Target, a bacterial anti-sigma factor antagonist: MDINRTHYNRCSVVWANGRIDTNTAPDLEKAFKEVINENKANIVFDMDEVNFISSRGIWVILETQKACKREDGDFVIAQANEDIKKSLDLAGVQHFVHMYDDLIEAVGSF

Starting antibody Fv: VH: QVQLVQSGAEVKETGESLNISCKVSGNIFSYQWISWVRQMPGNGLEWMGRILPGSSKTNYRPSFQGHVTISADKSTSTAYLQWRSLKASDTAMYYCARSDIESIGDTQDPGSLQIWGQGTMVTVSS VL: EIVMTQSPLTLPVTPGAPASISCRSSQSPSSRRASSLRDWYLQKPGQSPQLLIYLLALRESGVPDRFSGSGSGTDFTLKISRVEAEDVGVYYCMQPSSGNDFGQGTRLEIK

This is the structural model for those sequences.
Amino acid sequence: MDINRTHYNRCSVVWANGRIDTNTAPDLEKAFKEVINENKANIVFDMDEVNFISSRGIWVILETQKACKREDGDFVIAQANEDIKKSLDLAGVQHFVHMYDDLIEAVGSF
Amino acid sequence: QVQLVQSGAEVKETGESLNISCKVSGNIFSYQWISWVRQMPGNGLEWMGRILPGSSKTNYRPSFQGHVTISADKSTSTAYLQWRSLKASDTAMYYCARSDIESIGDTQDPGSLQIWGQGTMVTVSS
Amino acid sequence: EIVMTQSPLTLPVTPGAPASISCRSSQSPSSRRASSLRDWYLQKPGQSPQLLIYLLALRESGVPDRFSGSGSGTDFTLKISRVEAEDVGVYYCMQPSSGNDFGQGTRLEIK
Repeated sequence: MDINRTHYNRCSVVWANGRIDTNTAPDLEKAFKEVINENKANIVFDMDEVNFISSRGIWVILETQKACKREDGDFVIAQANEDIKKSLDLAGVQHFVHMYDDLIEAVGSF
Repeated sequence: QVQLVQSGAEVKETGESLNISCKVSGNIFSYQWISWVRQMPGNGLEWMGRILPGSSKTNYRPSFQGHVTISADKSTSTAYLQWRSLKASDTAMYYCARSDIESIGDTQDPGSLQIWGQGTMVTVSS
Repeated sequence: EIVMTQSPLTLPVTPGAPASISCRSSQSPSSRRASSLRDWYLQKPGQSPQLLIYLLALRESGVPDRFSGSGSGTDFTLKISRVEAEDVGVYYCMQPSSGNDFGQGTRLEIK
């Protein structure tokens, strides 16, 4: 799984490819923590190339959103496919994390 | 705060070598792509190539491949554009520009050119 | 290598009038993320280029809200709702990719 990040004035975009499972979720958590530790608590997670998310991956999303809020920032999701959206919806993520179909809309929300 | 400070104007003759520099301040140099952009007199912007200083990975526009060399020195946070043998057609303004993208994996996304140097004018006479 | 084609190449505008510049990429984006990577740059007379619009439609810090970007597929557009004298310069589109190919430039002039 590759993890990349771009820092705009509005927010940081973090994106990854492939599966977010028990083996890869710790790497994603570390990447988010590094962004927040750089005082960049406005995060867009672009899931366009993510094809699977486990319960551990969902936990990382929710914990990262909490960490962003503690720093007076926010965490949003962009471009999750229909299967990913269903998994996130079943876990109730939509109650805590705004999800956008469009990356531009997600970055622009900041 | 990031600044890109370029070396001063150069007046050269054909066949001479040249090395111009772009010093990056205020950020982590190794993880951010530095591009070089040429502007010939009266003409538009031409992207020449880029370097990721941490890995020394380079990409060149094919028309510049073999004509120029892009390099970086991590110890001085400086990117370089080098000619072994200048031509009169190398007379141009040269900009360095930085993308704020950091690559942790295999991705080659260069990002937007957010921060620009002041430019270095190179004049090559026959 | 991607060819970016701008239109028009010269744009004389009466102060206060709207302006529109179009750009076409020779290559379709490979992904939805790639399709959002659309930039506009301004080079004012005697200055370095500056980023105006990134991610198709988002203004860089300090850019007035009279500037807007839009588009889809291979086509994207920069609009200025009311041209001011300070807007004079050359506008370049660019698509960040494996290379950073610029359009030919559009010279905006006050007539």

Numbering runs sequentially along each chain. Heavy CDR3 lies along the target strand from Ile3 to His7, while the light chain meets target Tyr8, Trp15, Asp46 and the helix bearing Ile104 and Val107. All structures and binding outcomes here are computed, not measured.

## Light R33M

Light Arg33 rests against target Trp15 and forms a salt bridge with Asp46. Which way does affinity move with R33M?

Prediction: Downward.

The model finds no reliable binding position. Methionine is long and flexible but uncharged, so losing the salt bridge is a plausible cause.

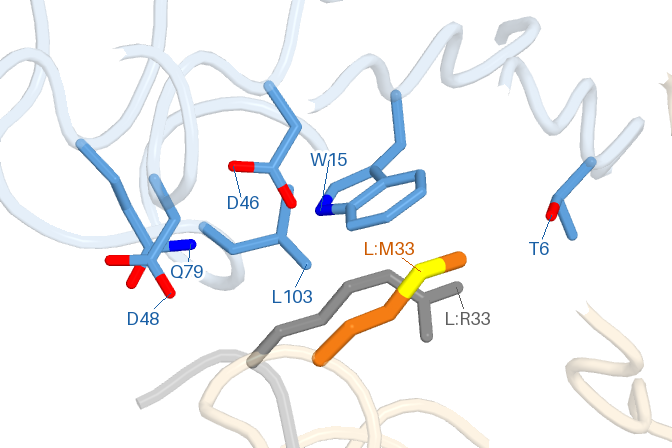
Light R33M near target Trp15 and Asp46, with the old side chain gray, the new one orange and target residues blue. These views use one predicted model apiece and draw its polar contacts as dashes; the text goes by what most predictions agree on, which may be fewer bonds.

## Light L55A

Light Leu55 nestles against target Tyr8 and Val107. What's the binding verdict on L55A?

Prediction: Unfavorable, with much weaker binding.

The placement becomes uncertain. Alanine's lone methyl probably leaves this hydrophobic patch unfilled.

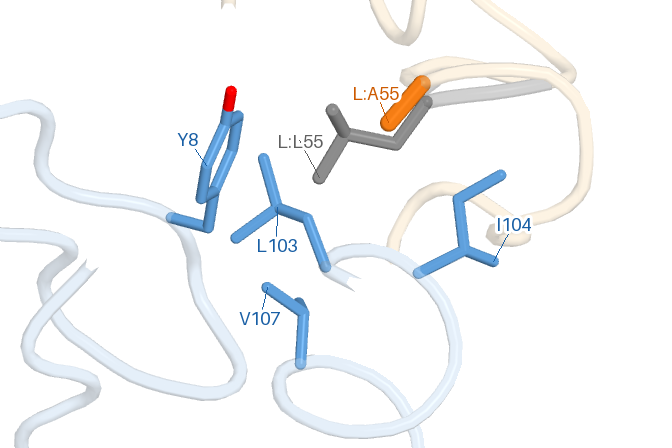
Light L55A, overlaid on the earlier pose, near target Tyr8 and Val107.

## Heavy I104K

Heavy Ile104 makes a backbone hydrogen bond with target Ile3. How does I104K compare with the running best?

Prediction: It probably outperforms it, and carries forward.

Lys104 holds no consistent target contact, so contacts don't explain the gain. Lysine may simply suit an exposed position better.

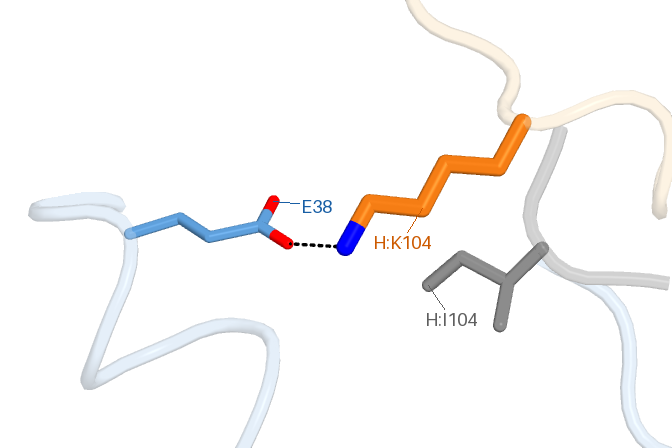
Heavy I104K and target Glu38, with the old binder overlaid on the new pose.

## Light R33I

Light Arg33 still touches target Trp15 and Asp46. Does R33I make a better, worse or equivalent binder?

Prediction: A much worse binder.

No dependable pose emerges. Like methionine, isoleucine lacks the charge, and its short, branched shape may fit less well against the tryptophan.

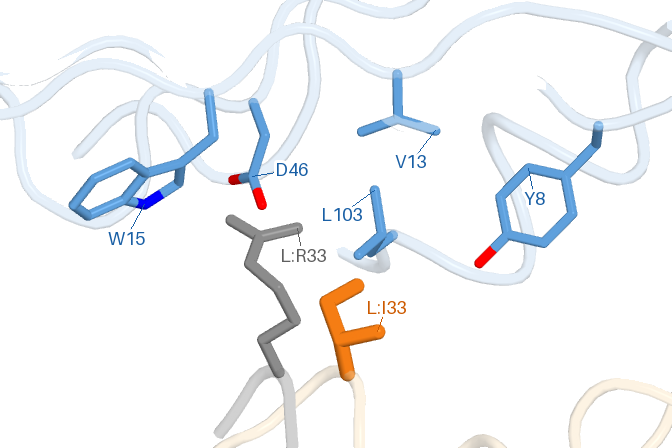
Light R33I near target Trp15 and Asp46.

## Heavy K104P with light R33I, S36R and Y54V

Heavy Lys104 has no lasting contact. Light Arg33 meets target Trp15 and Asp46, light Ser36 touches target Ile104, and light Tyr54 lies against target Tyr8 while hydrogen-bonding to Arg10. Where do these four replacements send affinity?

Prediction: Sharply downward.

The binding position is unresolved. R33I is costly alone, so the other replacements cannot be judged.

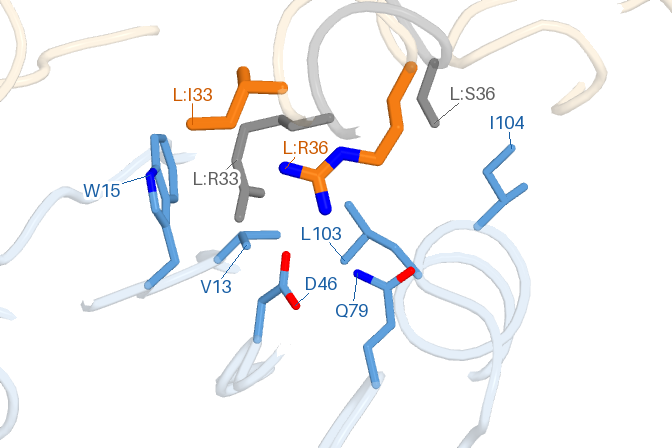
Light R33I and S36R, overlaid on the earlier pose, near target Trp15, Asp46 and Ile104.

## Light E60Y

Light Glu60 only grazes target Asn9. What's the verdict on E60Y?

Prediction: Strongly unfavorable.

The model cannot place this design with confidence. So faint a contact hardly explains that, though a bulky ring may crowd this polar edge.

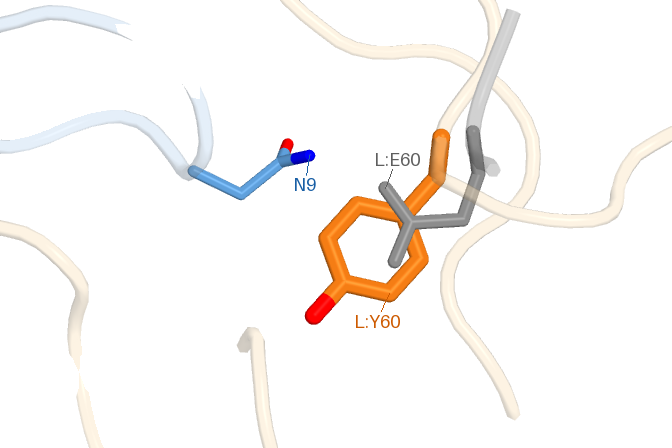
Light E60Y beside target Asn9.

## Heavy T107V

Heavy Thr107 brushes target Trp15. How does T107V measure up to the running best?

Prediction: It probably binds better, and becomes the running best.

Val107 lightly touches target Asn4, and light Glu60 gains a hydrogen bond to target Asn9. Trading a hydroxyl for a methyl preserves shape, so the benefit may be an indirect adjustment of the loop.

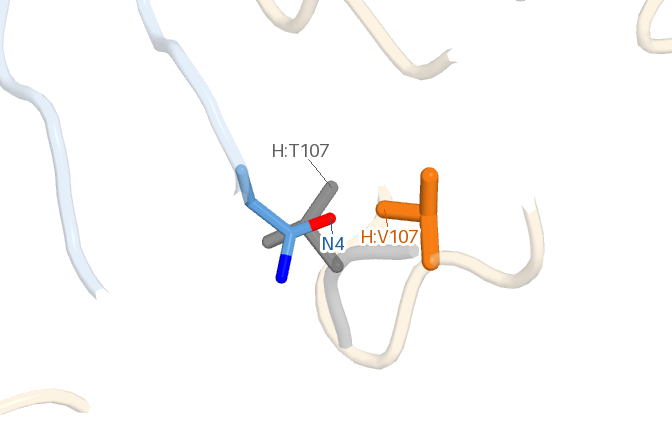
Heavy T107V and target Asn4, with the old binder overlaid on the new pose.

## Heavy E102L

Heavy Glu102 pairs backbones with target Arg5, leans on it and hydrogen-bonds to His7, but sits near the like-charged target Glu38. Is E102L better, worse or equivalent?

Prediction: A worse binder.

Leu102 keeps only a packing contact with target His7, while light Arg32 picks up target Asp48. The lost hydrogen bonds apparently outweigh any relief from repulsion.

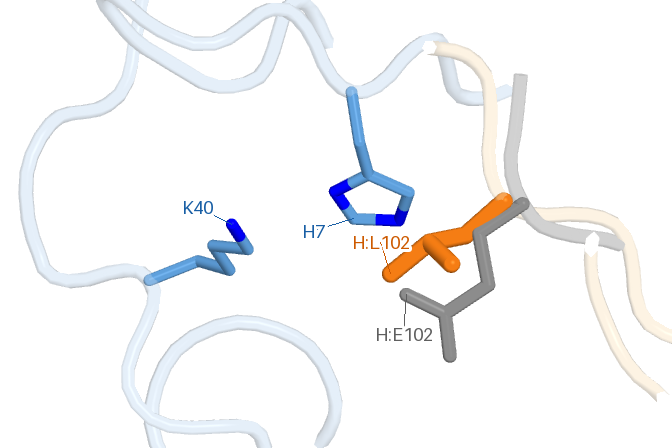
Heavy E102L near target His7 and Lys40, with the old binder overlaid on the new pose.

## Heavy F29S, Y31H and K57E with light A34R

Heavy Phe29, Tyr31 and Lys57 and light Ala34 all lack persistent target contacts. Which way does affinity go with these replacements?

Prediction: Sharply upward, and all four carry forward.

Heavy His31 hydrogen-bonds to target Arg5 and Glu38; the other three still make no regular contact. Heavy Asp100 gains a backbone hydrogen bond to target Thr6, and heavy Lys104 settles against target Asp2. Heavy Glu102 loses its bond to target His7 but escapes Glu38.

Histidine can both donate and accept hydrogen bonds, which suits these oppositely charged partners, but this design cannot isolate its contribution.

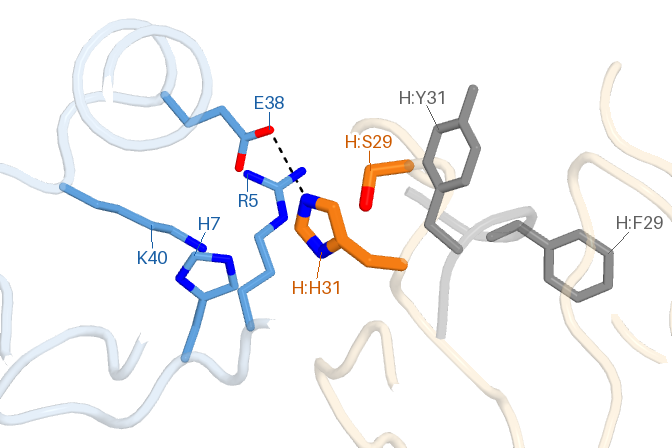
Heavy Y31H and F29S, with target Arg5, His7, Glu38 and Lys40.

## Heavy E102D, G105L and D109E with light Y54L

Heavy Glu102 holds target Arg5 by backbone pairing and a salt bridge. Heavy Gly105 and Asp109 skim target Asp2 and Trp15 respectively, and light Tyr54 engages target Tyr8 and Arg10. What's the verdict on this combination?

Prediction: Unfavorable, with far weaker binding.

No trustworthy pose results. Leucine cannot supply tyrosine's hydrogen bond, but any of the replacements could contribute.

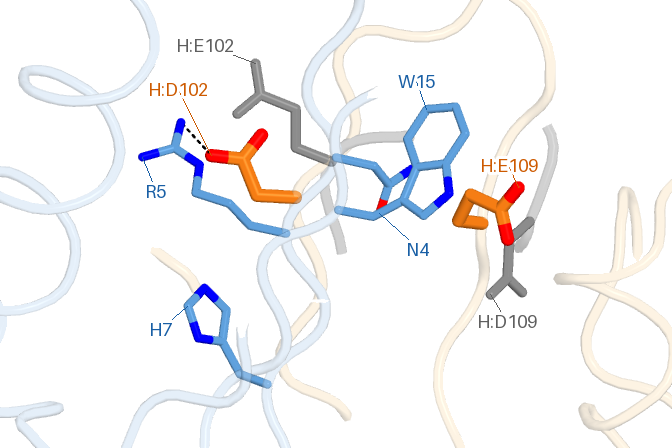
Heavy E102D and D109E near target Arg5 and Trp15.

## Heavy E102D

Heavy Glu102 has its backbone bond and salt bridge to target Arg5. How does E102D alone compare with the running best?

Prediction: It probably falls far short.

Asp102 keeps both interactions, but its neighbors rearrange. Heavy Asp100 loses its bond to target Thr6, heavy Ile101 leaves target Trp15, and heavy Asp106 bonds to target Asp2, bringing like charges together. Reaching Arg5 with a shorter side chain may pull the loop out of place.

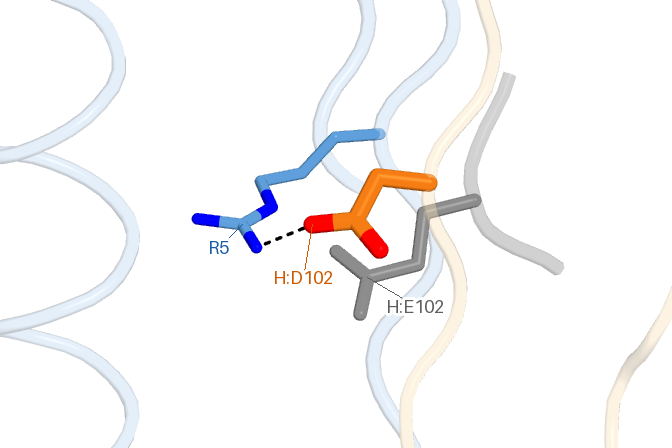
Heavy E102D beside target Arg5.

## Heavy S103D and K104M with light R33G and L56N

Heavy Ser103 grazes target Asn4 and Trp15, and heavy Lys104 contacts target Asp2 and Asn4. Light Arg33 rests on target Trp15, and light Leu56 on target Ile104. Are these replacements better, worse or equivalent?

Prediction: A far worse binder.

The pose shifts. Heavy Asp103 hydrogen-bonds to target Asn4, heavy Met104 engages target Ile3, and light Asn56 stays on target Ile104. However, light Gly33 and heavy Ile101 leave target Trp15, and heavy His31 loses target Glu38. Uncovering the tryptophan may hurt, though no single replacement can be blamed.

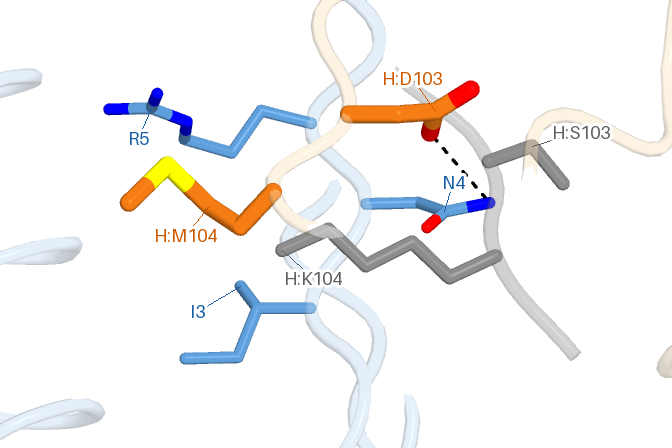
Heavy K104M and S103D near target Ile3, Asn4 and Arg5, with the old binder overlaid on the new pose.

## Heavy D109E

Heavy Asp109 just reaches target Trp15. Which direction does affinity take with D109E?

Prediction: Steeply downward.

Glu109 presses more closely on the tryptophan, but heavy Asp100 loses its bond to target Thr6 and heavy Lys104 leaves target Asp2. The extra length may displace the loop.

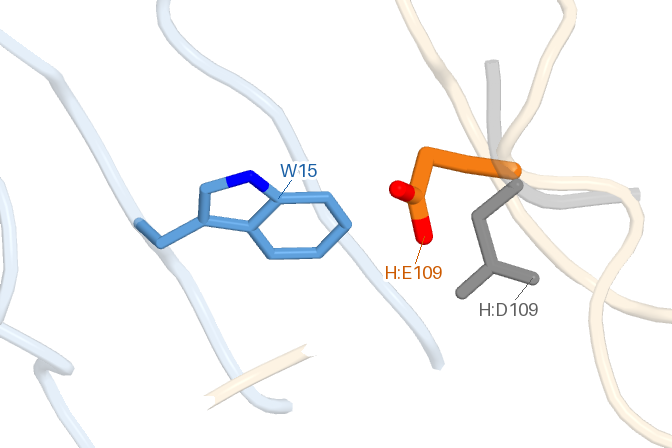
Heavy D109E beside target Trp15.

## Heavy I101V and E102D with light L56A and L58I

Heavy Ile101 contacts target Thr6 and Trp15, and heavy Glu102 holds target Arg5. Light Leu56 and Leu58 cover target Ile104, with Leu58 also reaching Val107 and Gly108. What's the verdict on these replacements?

Prediction: Unfavorable, with much weaker binding.

Heavy Val101 and light Ala56 make only glancing contacts, and light Ile58 trades target Gly108 for Arg10. Heavy Asp102 keeps target Arg5 but nears the like-charged Glu34. E102D alone carries a large penalty, and thinner packing may add to it.

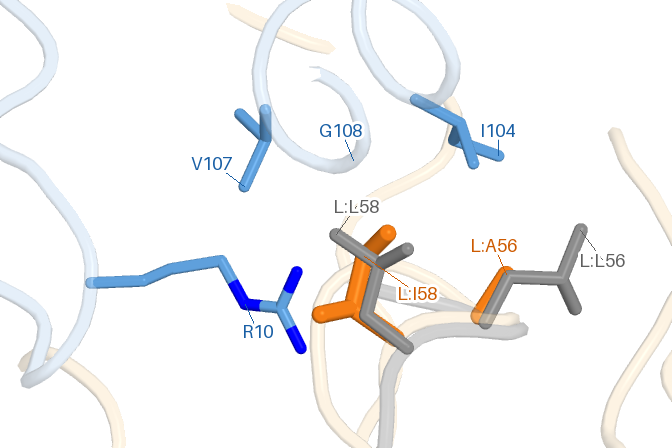
Light L58I and L56A near target Arg10, Ile104, Val107 and Gly108.

## What the target wants

The best design combines heavy F29S, Y31H, K57E, I104K and T107V with light A34R. It has a confidently modelled interface and is predicted to bind far better than the start.

Final sequence: VH: QVQLVQSGAEVKETGESLNISCKVSGNISSHQWISWVRQMPGNGLEWMGRILPGSSETNYRPSFQGHVTISADKSTSTAYLQWRSLKASDTAMYYCARSDIESKGDVQDPGSLQIWGQGTMVTVSS VL: EIVMTQSPLTLPVTPGAPASISCRSSQSPSSRRRSSLRDWYLQKPGQSPQLLIYLLALRESGVPDRFSGSGSGTDFTLKISRVEAEDVGVYYCMQPSSGNDFGQGTRLEIK

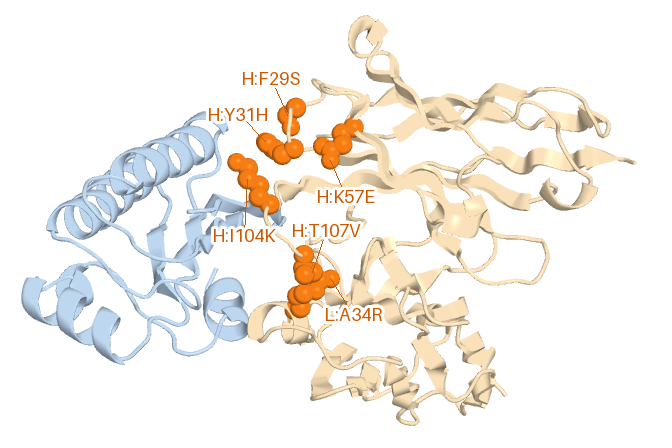
The final complex, with the target pale blue, the binder pale orange and changed side chains as orange spheres.

The predictions favor a heavy CDR3 whose backbone hydrogen-bonds along target Asn4 to His7, with glutamate at heavy 102 reaching target Arg5 and the short aspartate at heavy 109. They also favor lysine at heavy 104, valine at heavy 107 and, though tested only in combination, histidine at heavy 31 bridging target Arg5 and Glu38.

On the light chain, they favor arginine at 33 against target Trp15 and a full-sized hydrophobic side chain at 55 against target Tyr8 and Val107. Light Arg32, Tyr54, Leu56 and Leu58 also carry the modelled interface, though none is tested alone.

The predictions argue against hydrophobic replacements at light 33, shrinking light 55, tyrosine at light 60, and swapping aspartate and glutamate at heavy 102 or 109, where length appears to matter even when charge is preserved.